Side-chain replacements in a nanobody against phosphoribosyl-ATP pyrophosphatase

The starting design is a 116-residue nanobody modelled against a largely helical face of phosphoribosyl-ATP pyrophosphatase from Bacillota. None of these binders has been made or tested, so all structures and binding effects are predictions.

Target: MEDVLTELYEVVTQRHENPQEGSYTCYLFDQGLDKILKKVGEESAETIIAAKNGIKEDTVGEISDLLFHLVVMMKNEGITPDDVKAELSKRHQKSGNLKKFHQVDKNT

Starting nanobody: EVQLVESGGGLVQAGGSLRLSCAASGSIFSRNYMGWYRQAPGKQRVVVASINHKGSADYSNSVKGRFTISRDNAKNTVYLQMNSLKPEDTAVYYCWLEQIFSGVYWGQGTQVTVSS

In silico complex, binder last:
């Protein structure tokens, strides 16, 4: 079972590979990195505003829009969901070692 | 399922103006992207303008300063105000709506013809 981040990356990838269909996603790739980064910054600001306003549904919406634009950026730069997951998994393993100081960690 | 109906096309003299409308109906999520593409005879569809649910707009370089996209979320309708029209703007104009994961939907197109 794939997570939503991987599924979103696949959707964005299909739109990248079919530019003749046209869409907002295709427009972003056509404009390139500077436009995509500007949109990431804008959605980051909207997320902050929504969180300060305290309405959960709005905040969830803005977080979702930010994630979408981050995934567009990732595709444009050749970064996969697995790259991000591998980095986070590495950090989690270090956090877990603090509780088992008397045993050899078989999984490291 | 989403249905899009364009209106407002027609014949106009160079330098003139037209206003296109596109009404969307069906299973529409509030956080969507709408816009216009156009297709001139023998050419590929190209983006004209897009707009997000908050009214933030983007334009192709060929229409910046002449065209304005807007939307009325209560009516699920997008508009394209086209000023200072040129013969090069002659095309079929297609309305579209994009919902992340749900897909991209297209209208049937409306003809805009700009005579010199």

Numbering runs sequentially along each chain, and residues belong to the nanobody unless marked as the target's. In CDR3, F101 rests on target V4, E7, L8 and V11, while E98 pairs with target R15 and hydrogen-bonds to target S23, Y24 and T25. R31 in CDR1 and K54 in CDR2 meet acidic residues, and D58 in CDR2 meets two lysines. Framework residues Y37, V47 and W106 also make contact. Each design is compared with the working design, the best so far.

Q: True or false: R31K/Y59W is predicted to outperform the starting design.

A: False, it is predicted to underperform. R31 forms salt bridges with target E62 and D65 and hydrogen-bonds to the backbone of target D58. K31 keeps only the packing against target G61, while W59 in CDR2, like the tyrosine before it, merely grazes the target. The likely cost is arginine's guanidinium group, which can engage several partners at once.

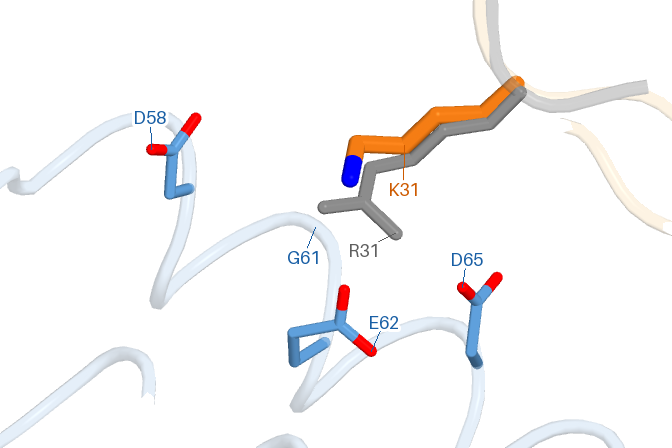
R31K beside target D58, G61, E62 and D65, with the old side chain gray, the new one orange and target residues blue. Only one of the repeated predictions is pictured each time, with dashes for its possible hydrogen bonds; some don't hold up in repeat predictions, and the text doesn't count them.

Q: Is the target expected to be bound less tightly after R31M/F101Y?

A: Yes, much less tightly. No reliable binding pose emerges, so explanations rest on the old contacts. Methionine cannot form R31's salt bridges, and tyrosine brings a hydroxyl to F101's mostly hydrophobic patch.

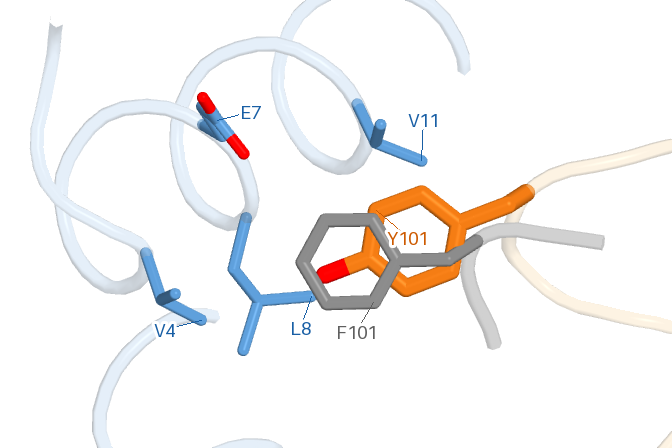
F101Y with target V4, E7, L8 and V11.

Q: Is predicted binding preserved, improved or reduced following R31M/Y33F/D58S/G103Y?

A: Greatly reduced, with no dependable pose. Two charged contacts are removed together: R31 with the target's acids, and D58 with target K35 and K39. That may outweigh losing a hydroxyl from Y33, which lies against target Y24, or adding bulk at G103 near target R15.

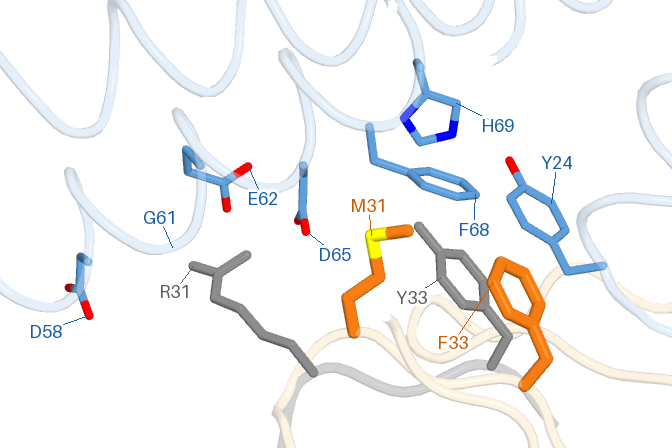
R31M/Y33F with target Y24, D58, G61, E62, D65, F68 and H69.

Q: Is modelled binding worse or better with R31M/D58E/Y59F/F101I?

A: Far worse, and the nanobody cannot be placed with confidence. E58 keeps its charge but is longer, and Y59 had little contact to lose. The stronger suspects are the missing charge at 31 and the missing ring at 101.

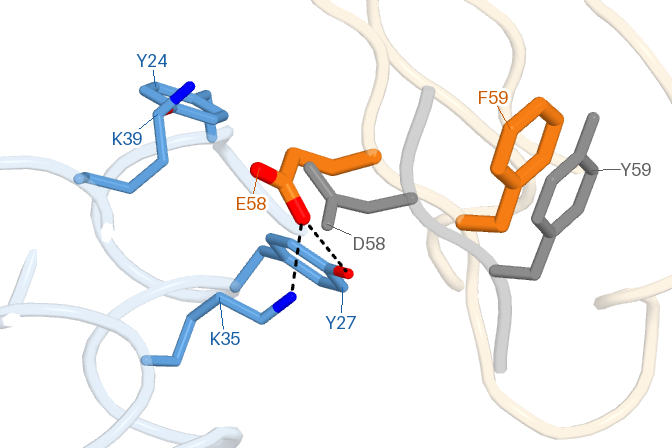
D58E/Y59F with target Y24, Y27, K35 and K39.

Q: Is E98R/F101I predicted to impair binding?

A: Yes, severely, leaving no convincing pose. Arginine puts a positive charge where E98 paired with target R15 and accepted hydrogen bonds. Repulsion is plausible, although F101 also loses its ring.

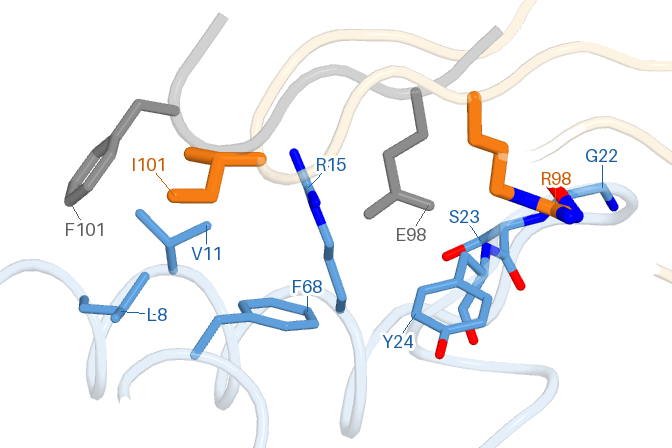
E98R/F101I with target L8, V11, R15, G22, S23, Y24 and F68.

Q: True or false: Y33G/D58N would outperform the working design in predicted binding.

A: False, it falls far short and finds no settled pose. Glycine removes the ring that lay against target Y24. Asparagine resembles aspartate in shape but lacks the charge to pair with target K35 and K39. Either loss could be responsible.

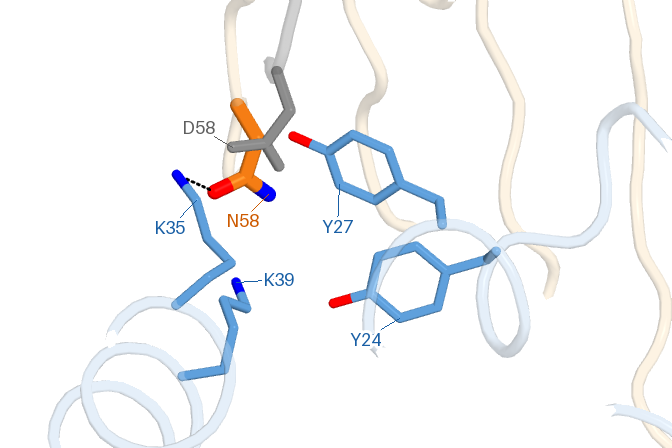
D58N with target Y24, Y27, K35 and K39.

Q: Will the modelled grip be less tight after D58Y/F101W?

A: Yes, much less, and the pose is uncertain. Tyrosine cannot replace D58's salt bridges, and tryptophan may fit poorly against the target helix where F101 sat.

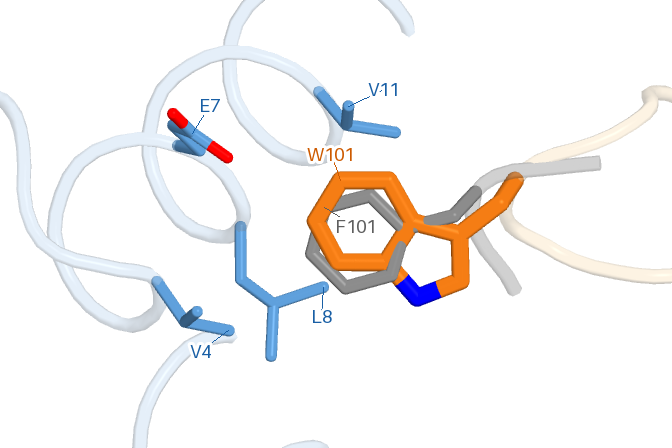
F101W with target V4, E7, L8 and V11.

Q: Following R31K/S50Y/E98M/F101A, is computed binding preserved, improved or reduced?

A: Sharply reduced, with no trustworthy pose. M98 cannot reproduce glutamate's polar contacts, and A101 offers little surface for packing. K31 and the added bulk at S50, a CDR2 residue near target Y24 and Y27, may contribute too.

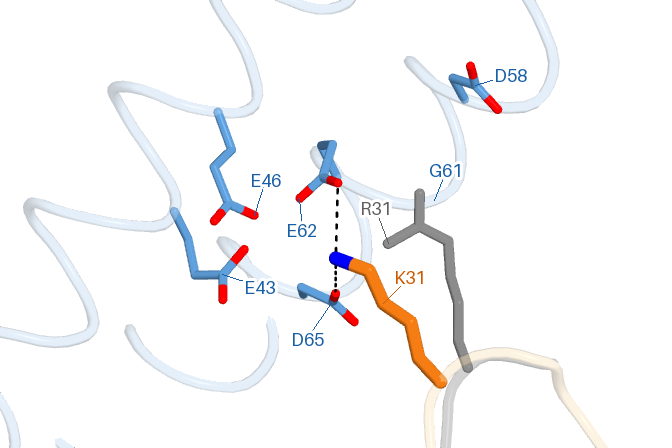
R31K with target E43, E46, D58, G61, E62 and D65.

Q: Is expected binding worse or better with Y33V/W96R?

A: Much worse, and the model settles on no clear arrangement. Y33 and CDR3's W96 both lie against target Y24, with W96 also covering target S23. Swapping these rings for a small side chain and a charged one probably dismantles that packing.

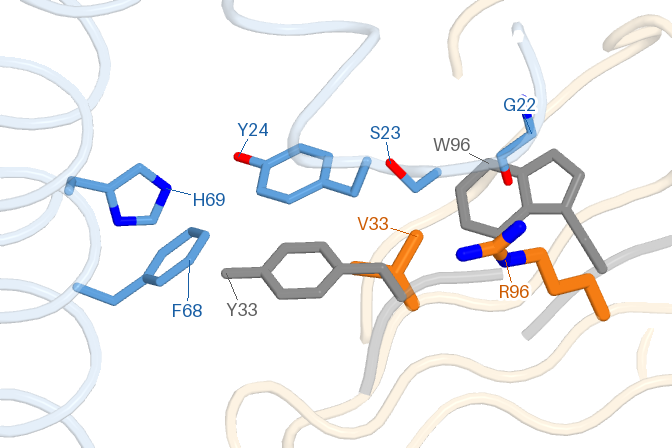
Y33V/W96R with target G22, S23, Y24, F68 and H69.

Q: Does F29E/Y33W/K54R/G103R impair predicted binding?

A: No, it improves it. The larger W33 keeps target Y24 and reaches target F68. R54 retains lysine's salt bridges to target E46 and E62, adds one to target E43 and packs against target E46. The backbones of Q99, I100 and S102 gain hydrogen bonds to target R15. E29 in CDR1 and R103 make no lasting contact, so W33 and R54 are plausible contributors, though neither is isolated. All four replacements enter the working design.

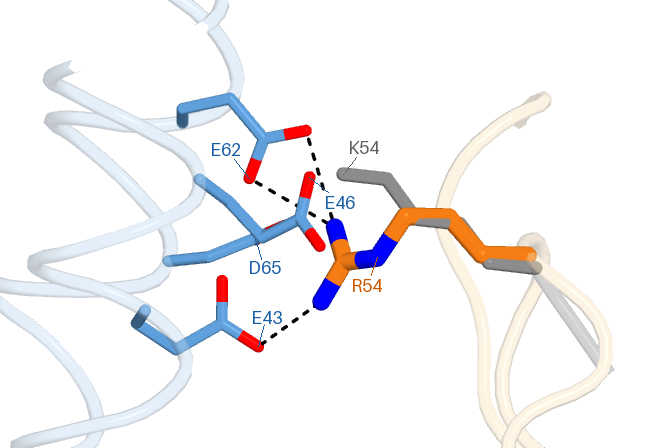
K54R with target E43, E46, E62 and D65.

Q: True or false: adding I28V/V104A is predicted to outperform the working design.

A: True, it is expected to bind more tightly. V104 packed against target S23, whereas A104 lies against target G22 and forms a backbone-to-backbone hydrogen bond with target E21, which R103 now also touches. The smaller side chain may let CDR3 settle closer. Position 28 in CDR1 has no steady contact before or after, so its share is unknown. Both replacements are carried forward.

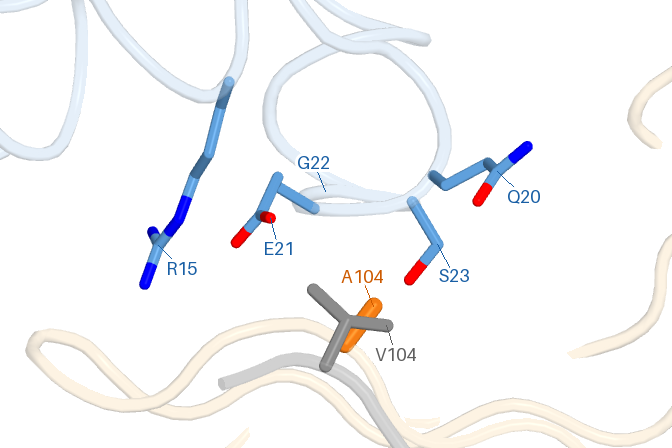
V104A with target R15, Q20, E21, G22 and S23.

Q: Is the target predicted to be held less tightly after E98D/F101R?

A: Yes, far less tightly. D98 still pairs with target R15 and contacts target Y24, but loses the hydrogen bonds to target S23 and T25, probably because it is shorter. R101 makes no steady contact with the patch F101 covered. Q99 and R103 lose contacts too.

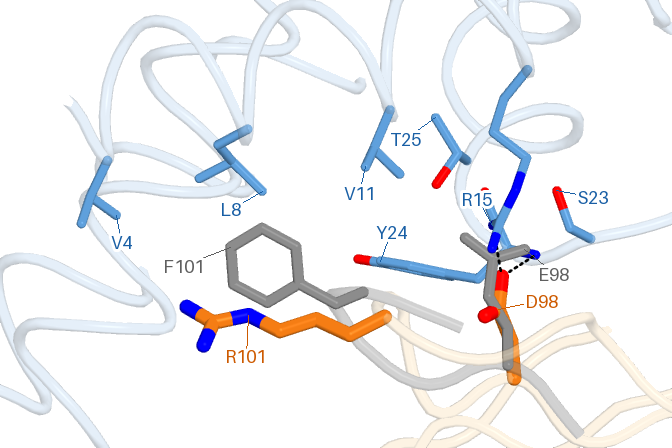
E98D/F101R with target V4, L8, V11, R15, S23, Y24 and T25.

Q: Is modelled binding preserved, improved or reduced following S50K/F101W/R103Y/A104D?

A: Heavily reduced, without a reliable pose. D104 puts a negative charge near target E21 just as Y103 removes a positive one. W101 enlarges a well-packed ring, and K50 adds length and charge beside target Y24 and Y27. Their effects cannot be separated.

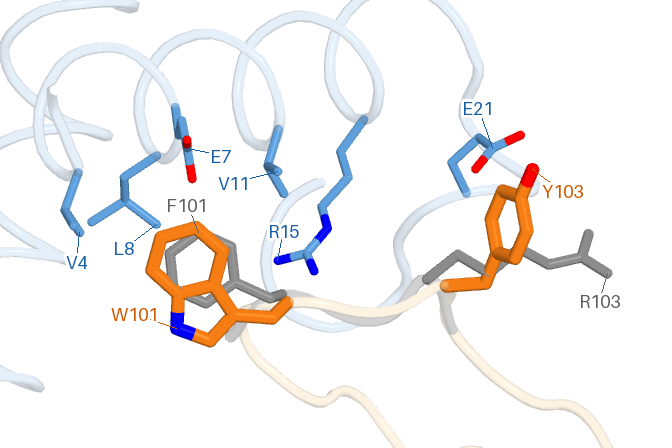
F101W/R103Y laid onto the earlier design's pose, with target V4, E7, L8, V11, R15 and E21.

Q: Is predicted binding worse or better with L97P/F101V?

A: Far worse, and no credible pose is found. L97 only brushes target S23, but proline could distort the backbone next to E98. Valine presumably covers less of the hydrophobic patch than F101.

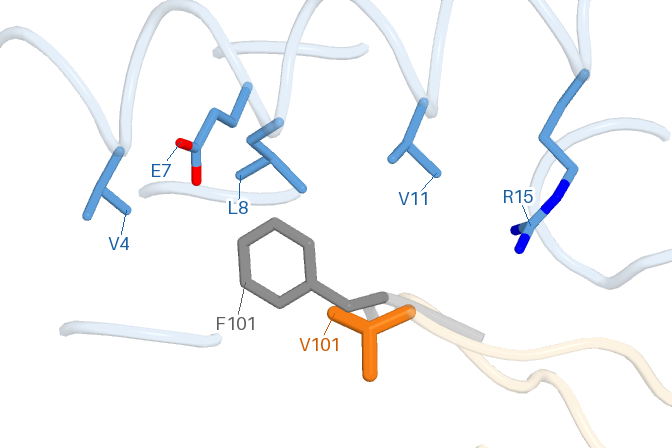
F101V with target V4, E7, L8, V11 and R15.

Q: Is W33F/S102D expected to impair binding?

A: Yes, binding is impaired in the model. In the working design W33 touches target Y24, F68 and H69, and F33 keeps all three. D102 keeps the backbone hydrogen bond to target R15. These contacts do not explain the decline, although elsewhere R31 loses its hydrogen bond to target D58 and R103 leaves target E21.

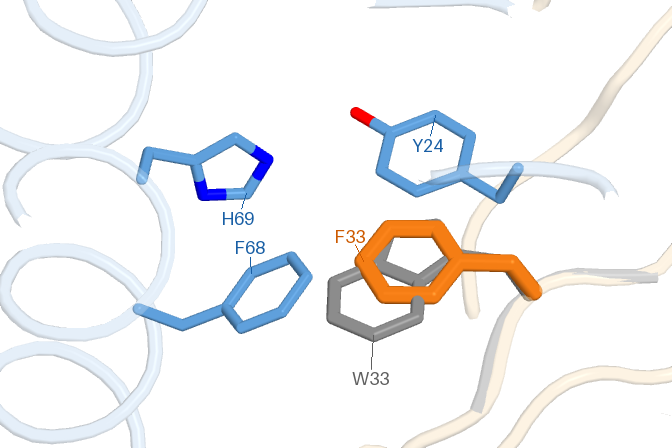
W33F with target Y24, F68 and H69.

Q: True or false: R31Y/E98G would outperform the working design in computed binding.

A: False, it underperforms by a wide margin. Y31 retains only the packing on target G61, and G98 loses glutamate's entire network. R54 shifts from target E46 toward target D65, which apparently cannot compensate.

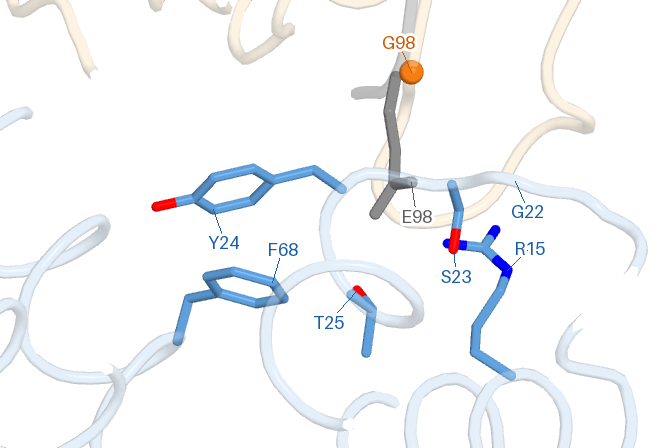
E98G with target R15, G22, S23, Y24, T25 and F68.

Q: Will predicted binding be less tight after R54H/I100Y/S102G/R103K?

A: Yes, less tight. H54 trades three salt bridges for a hydrogen bond and packing with target E62, and K103 only skims target E21. G102 keeps its backbone bond to target R15. Y100 retains I100's contacts, adds packing on target S64 and D65, and hydrogen-bonds to the latter. The lost salt bridges may outweigh those gains.

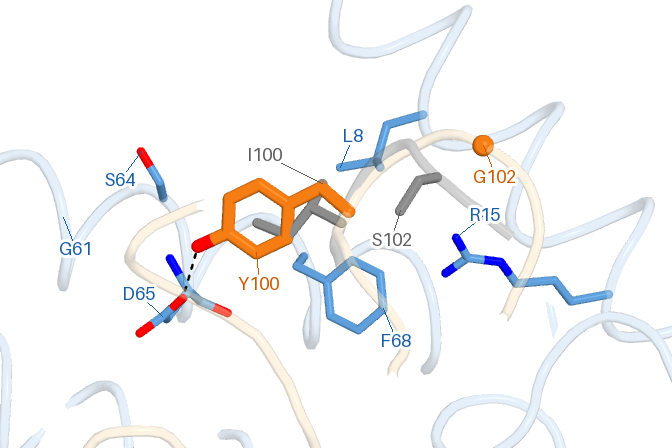
I100Y/S102G with target L8, R15, G61, S64, D65 and F68.

The best design overall carries I28V/F29E/Y33W/K54R/G103R/V104A. It is predicted to bind far better than the start, with moderate confidence in its interface.

Final nanobody: EVQLVESGGGLVQAGGSLRLSCAASGSVESRNWMGWYRQAPGKQRVVVASINHRGSADYSNSVKGRFTISRDNAKNTVYLQMNSLKPEDTAVYYCWLEQIFSRAYWGQGTQVTVSS

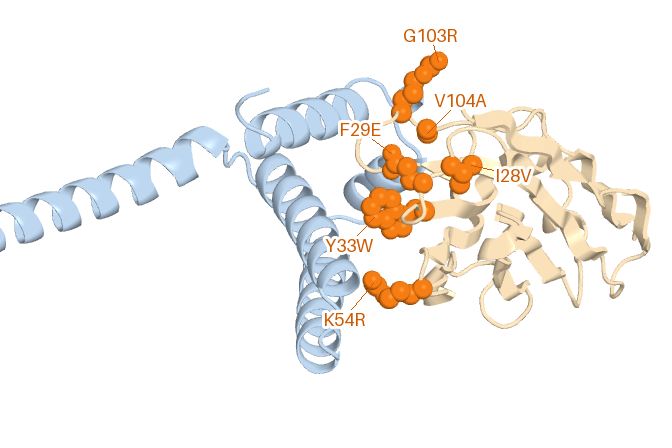
The final complex, with the target pale blue, the nanobody pale orange and side chains that differ from the start as orange spheres.

The predictions favor matching this target's charged patches: arginine at 31 and 54 for target E43, E46, E62 and D65, aspartate at 58 for target K35 and K39, and glutamate at 98 for target R15 and S23 to T25. They favor aromatic packing from tryptophan at 33 and 96 around target Y24, and phenylalanine at 101 on target V4, L8 and V11. Alanine at 104 and arginine at 103 appear to suit a close approach to target E21, with the CDR3 backbone bonding to target R15.

The predictions discourage removing those charges or shrinking those rings. Every design that replaces R31, D58, E98 or F101 fares worse, even with similar side chains. Because replacements always come in groups, each single-position preference remains an inference.